# Mutations in a nanobody against a PqqD family protein

A tryptophan on a β-strand is the most distinctive residue of this site on the target, a PqqD family protein from Bacillota. Nearby helices present proline, phenylalanine and leucine side chains, bordered by polar and charged residues. All structures and binding effects were computed rather than measured, and may be mistaken.

Target: MKKNNNVISENYLERKPARPEGISWSADENGIVTLDIENTGAFNRIAQKLLKKPKVTHIHLDEIGSFVWPLLDGEKNIIELGKEVEKHFGEKANPLYERLAKYFQILDSYHFVEWK

Starting nanobody: DVQLQASGGGSVQAGGSLRLSCVASQNNKKFAWMGWYRQVPGSQRERVALITAKYSIFAGSVEGRFTISRDNAKNSIYLQMNNLKPEDSAVYYCRADTNRDYWGQGTQVTVSS

Mutations refer to the binder, and the starting nanobody was the first running best.

## Leu50Met

Leu50, in CDR2, rested against target Pro70. Applied to this binder, Leu50Met was predicted to be detrimental to binding and was dropped. Methionine still touched Pro70, so the contacts did not explain the loss.

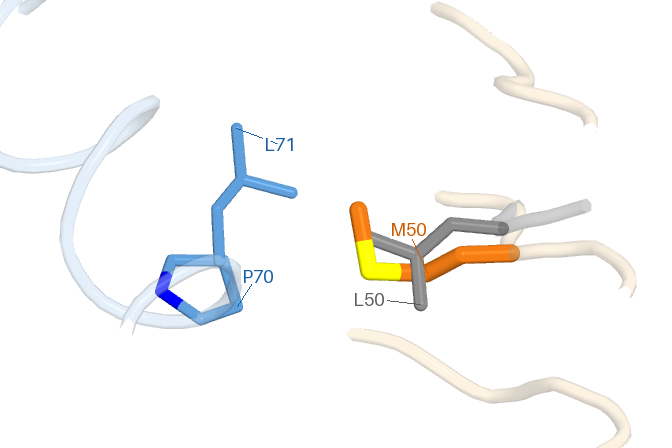
Leu50Met beside target Pro70 and Leu71, with the old side chain gray, the new one orange and target residues blue. The close-ups each come from a single predicted structure, whose polar contacts are dashed; only those that persist from model to model count as bonds in the text.

## Ala53Pro and Asn99Ile

Ala53, in CDR2, grazed target Glu29, while Asn99, in CDR3, grazed target Ile23 and Trp25. On pairing these mutations, predicted binding suffered greatly, and neither was kept. The mutant could not be placed reliably on the target, and neither change could be blamed alone.

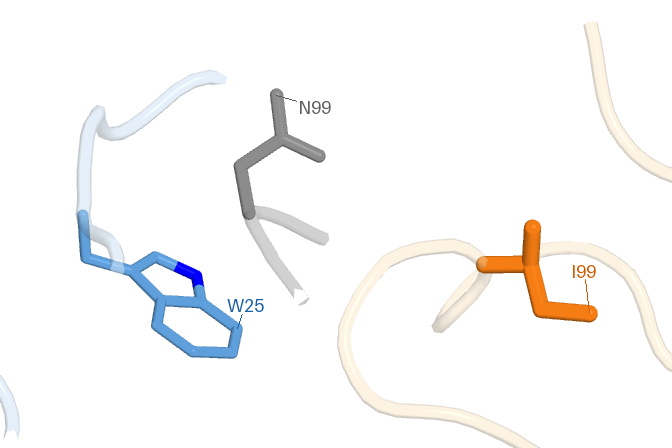
Asn99Ile beside target Trp25, overlaid on the earlier pose.

## Tyr55Met

Tyr55, in CDR2, lay against target Phe67 and His88. With Tyr55Met in place, the binder was predicted to fall far below the running best. The discarded mutant had no dependable pose; a flexible chain may be a poor substitute for a ring beside two aromatic residues.

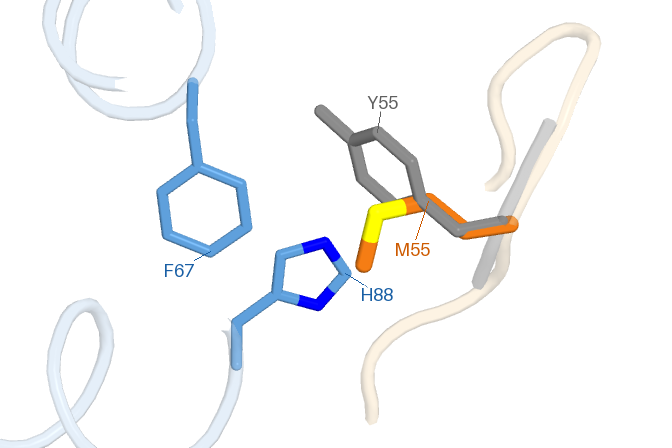
Tyr55Met beside target Phe67 and His88, overlaid on the earlier pose.

## Tyr55Trp and Asp97Leu

Tyr55 contacted target Phe67 and His88; Asp97, in CDR3, formed a salt bridge with target Arg19 and touched Trp25. Together, the mutations were predicted to be neutral for binding, and the running best stood.

Trp55 kept both aromatic partners and added target Gly31, Glu63 and Ser66. Leu97 lost the salt bridge but lay against target Trp25 and Pro70. Binder Lys54 gained a salt bridge to target Glu63, while binder Arg47 lost a backbone hydrogen bond to target Glu75. Gains and losses may have cancelled.

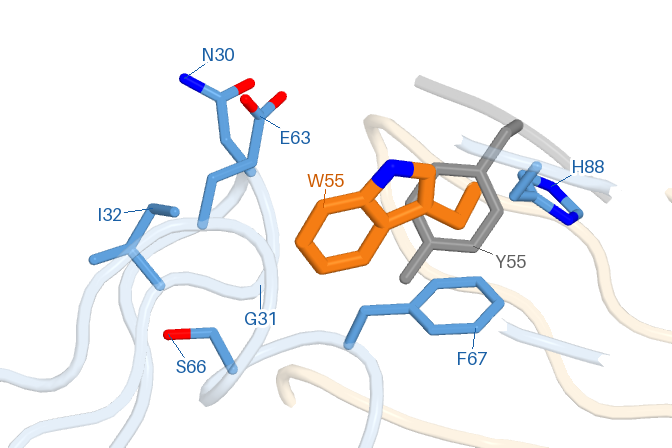
Tyr55Trp among target residues including Gly31, Glu63, Ser66, Phe67 and His88.

## Leu50Phe and Asn99Lys

Leu50 met target Pro70, and Asn99 brushed target Ile23 and Trp25. For this pair, modelled binding deteriorated sharply, and the mutant was set aside. No reliable pose emerged, leaving crowding at Pro70 or a charge near Trp25 as conjectures.

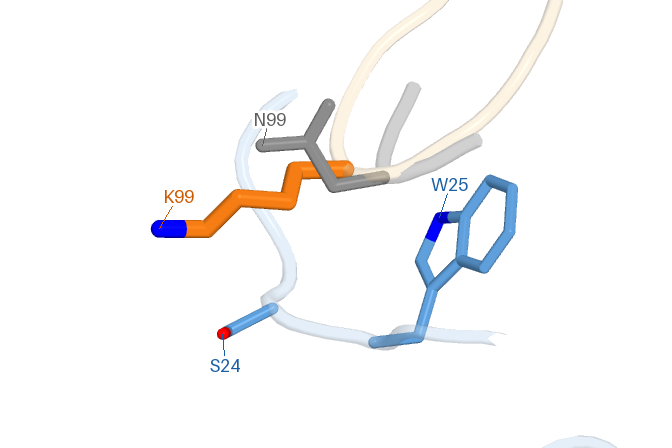
Asn99Lys beside target Ser24 and Trp25.

## Lys54Arg

Lys54, in CDR2, leaned on target loop residue Asn30. With Lys54Arg in place, the binder was expected to roughly match the running best, which was retained. Arginine added a hydrogen bond to Asn30, perhaps offset by the lost contact between binder Leu50 and target Pro70.

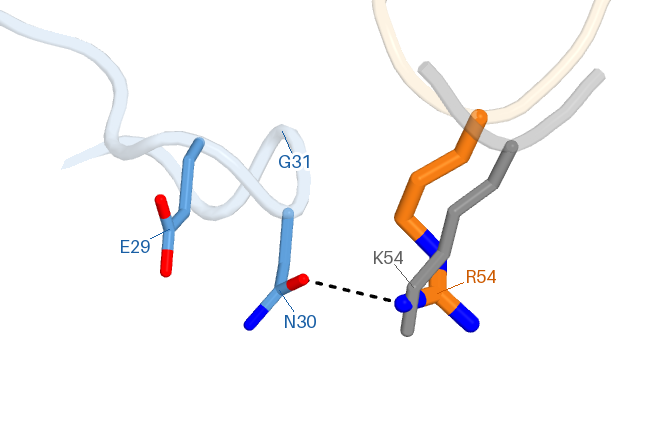
Lys54Arg beside target Glu29, Asn30 and Gly31.

## Tyr55Leu and Ile57Phe

These CDR2 residues shared target Phe67, with Tyr55 also touching His88 and Ile57 touching Leu71. The pair was predicted to be highly detrimental to binding and was rejected. Its placement was uncertain; losing the ring at 55, adding bulk at 57, or both could have been responsible.

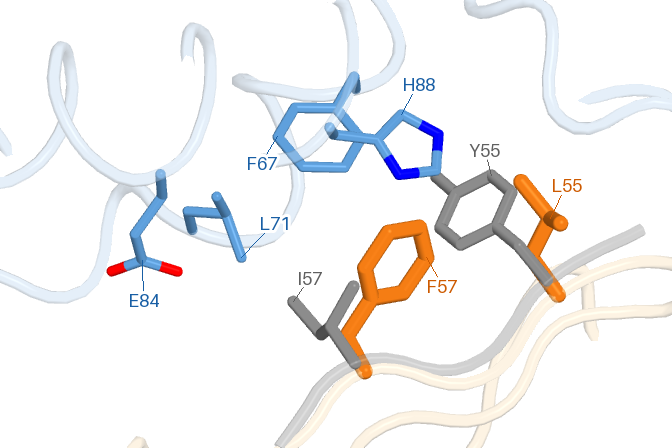
Tyr55Leu and Ile57Phe near target Phe67, Leu71, Glu84 and His88, overlaid on the earlier pose.

## Arg100Trp

Arg100, in CDR3, made only glancing contact with target Trp25. On its mutation to tryptophan, computed binding suffered severely, so arginine stayed. Without a trustworthy pose, contacts offered no explanation.

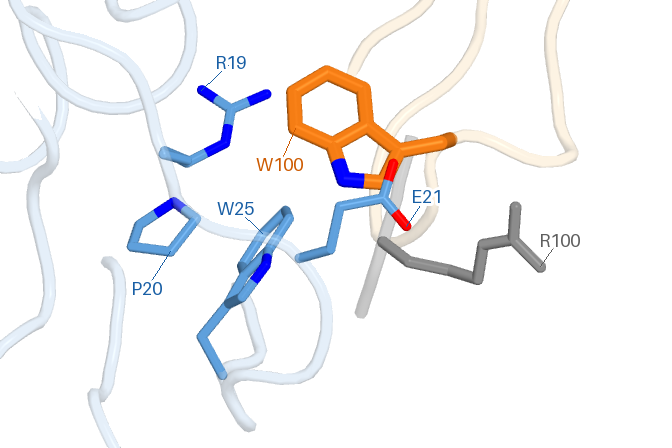
Arg100Trp near target Arg19, Pro20, Glu21 and Trp25, overlaid on the earlier pose.

## Tyr55Thr and Asp97Trp

Tyr55 adjoined target Phe67 and His88, and Asp97 engaged target Arg19 and Trp25. With both mutations, the binder was predicted to badly underperform the running best. The mutant lacked a credible pose and was dropped. Threonine may have been too small to reach the aromatic pair, or tryptophan too large at 97.

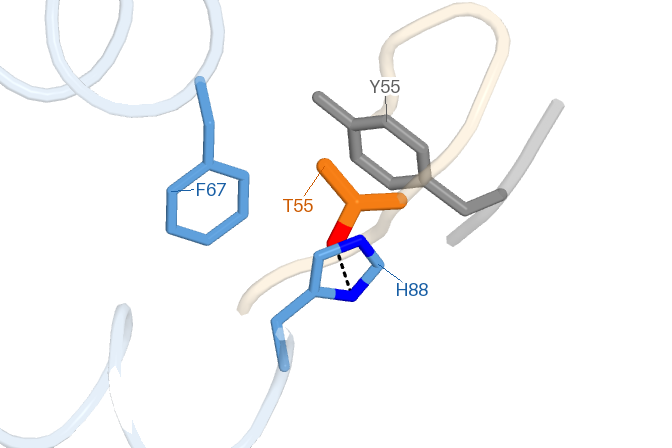
Tyr55Thr beside target Phe67 and His88.

## Leu50Val and Thr98Val

Leu50 touched target Pro70, while Thr98, in CDR3, skimmed target Trp25, Ser26 and Ala27. The two valines were predicted to be very harmful to binding and were not kept. No pose was well supported; shorter reach at 50 or the missing hydroxyl at 98 may have mattered.

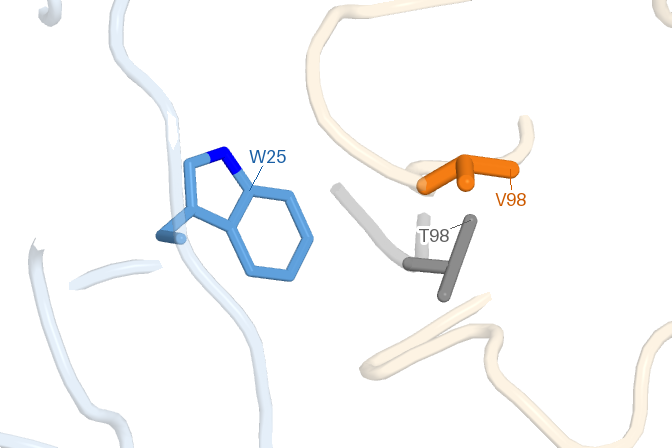
Thr98Val beside target Trp25.

## Trp33His

Trp33, in CDR1, sat against target Trp25, Trp69 and Pro70. On its replacement by histidine, predicted binding improved, and this mutant became the running best. His33 kept Trp25 and Pro70 but gave up Trp69, and binder Ala32 now reached target Trp25. The smaller ring may have let CDR1 settle closer to the strand.

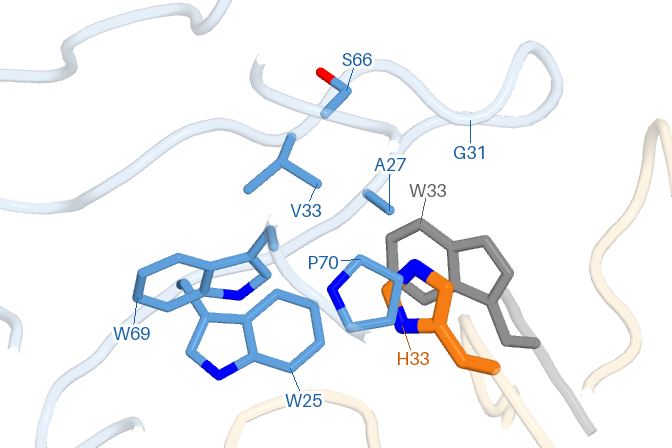
Trp33His among target residues including Trp25, Trp69 and Pro70.

## Tyr55His and Asp97Ile

Tyr55 still met target Phe67 and His88, and Asp97 still paired with target Arg19 and touched Trp25. With these mutations added to Trp33His, the binder was predicted to outbind the running best, and both were carried forward.

The pose shifted. His55 contacted target Phe89 as well as Phe67 and His88, while Ile97 kept Trp25 without the salt bridge. Binder Arg47 gained a hydrogen bond to the backbone of target Leu71, and binder Ala53 and Asn99 settled against target Asn30 and Trp25, respectively. Binder Ala32 left target Trp25, and binder Tyr37 lost its hydrogen bond and packing with target Asp73. A compact ring may suit the aromatic cluster, and a branched hydrocarbon the indole of Trp25, but neither mutation was tested alone.

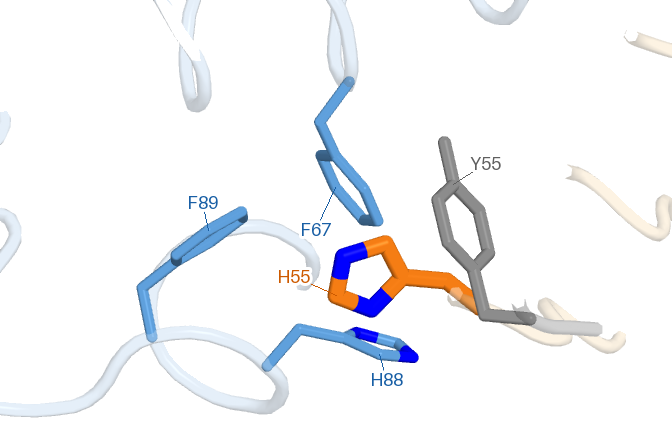
Tyr55His beside target Phe67, His88 and Phe89.

## Thr98Trp

Thr98 now scarcely reached target Trp25. Applied to this binder, Thr98Trp was predicted to be strongly detrimental to binding and was discarded. Tryptophan made equally marginal contact, and binder Asn99 came away from Trp25. Binder Tyr37 regained its hydrogen bond to target Asp73, and binder Asp101 formed a salt bridge with target Arg19. The bulk may have disturbed CDR3, though the contacts hardly explained so large a loss.

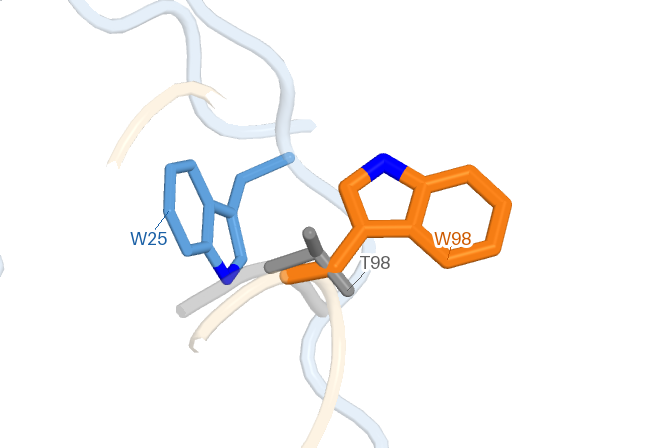
Thr98Trp beside target Trp25.

## Ile57Leu and Ile97Val

Ile57 lay against target Phe67, Leu71 and Glu84, and Ile97 against target Trp25. With this pair, computed binding fell steeply, and both isoleucines stayed. The mutant could not be positioned with confidence, suggesting that branching at 57, length at 97, or both were important.

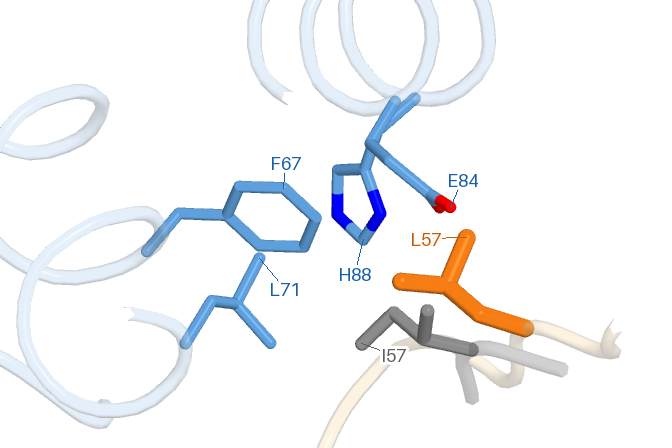
Ile57Leu beside target Phe67, Leu71, Glu84 and His88.

## Ala53Pro and Asn99Ala

Ala53 contacted target Asn30, and Asn99 contacted target Trp25. With both mutations in place, the binder was expected to outbind the running best, which it replaced. Pro53 spanned target Glu29, Asn30 and Gly31, and Ala99 kept Trp25. Proline may have stiffened CDR2 against that loop, although its contribution was not isolated. Its poor showing with Asn99Ile could reflect that partner or the earlier background.

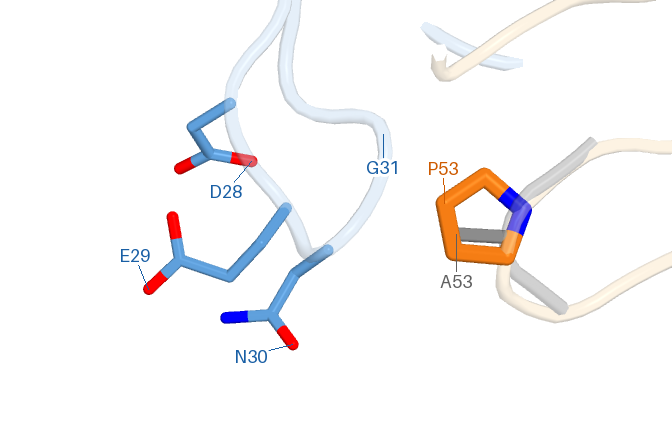
Ala53Pro beside target Asp28, Glu29, Asn30 and Gly31.

## Ala32Lys and Ile57Phe

Ala32, in CDR1, brushed target Ala27 and Asp28; Ile57 met target Phe67, Leu71 and Glu84. The pair was predicted to be detrimental to binding and was not adopted. Lys32 lay along target Ala27 to Glu29, forming a salt bridge with the latter, and Phe57 exchanged Glu84 for target His88. However, binder His55 lost a hydrogen bond to His88 and its contact with Phe89, and binder Ala99 left target Trp25. Phenylalanine may have crowded His55.

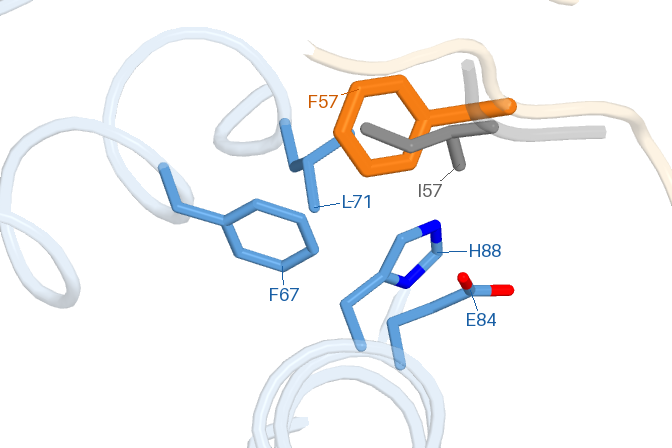
Ile57Phe beside target Phe67, Leu71, Glu84 and His88.

## Trp33His, Ala53Pro, Tyr55His, Asp97Ile and Asn99Ala combined

The best design overall carried these five mutations and was predicted to bind far better than the starting nanobody, with a confidently modelled interface.

Final nanobody: DVQLQASGGGSVQAGGSLRLSCVASQNNKKFAHMGWYRQVPGSQRERVALITPKHSIFAGSVEGRFTISRDNAKNSIYLQMNNLKPEDSAVYYCRAITARDYWGQGTQVTVSS

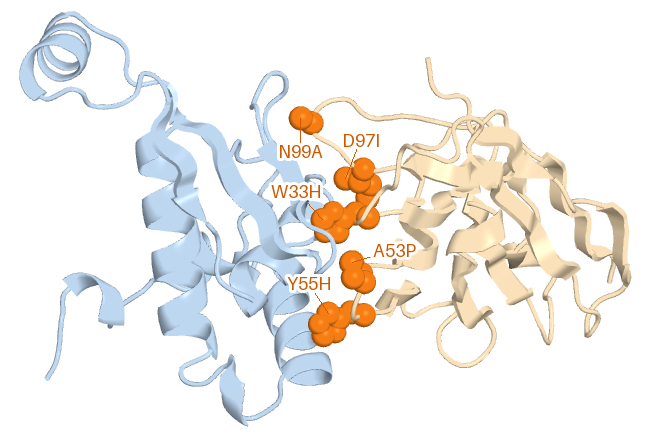
The final complex, with the target pale blue, the binder pale orange and side chains that differ from the start as orange spheres.

The predictions favored a close fit over added bulk. On the target's helices, they favored a ring at binder position 55, with histidine touching Phe67 and Phe89 and hydrogen bonding to His88. They also favored binder Ile57 against target Phe67, Leu71 and Glu84, and binder His33 and Leu50 against target Pro70. Aliphatic Ile97 and small Ala99 covered target Trp25, while Pro53 and Lys54 met the loop around target Asn30. Framework Arg47 and Glu63, never mutated, formed salt bridges with target Asp73 and Lys87, respectively; the bridge to target Arg19 was dispensable.

The predictions disfavored methionine at binder positions 50 and 55 and tryptophan at 98 and 100. Less certainly, because the evidence came from double mutants, they argued against other non-aromatic residues at 55, other replacements of Leu50 or Ile57, and isoleucine or lysine at 99.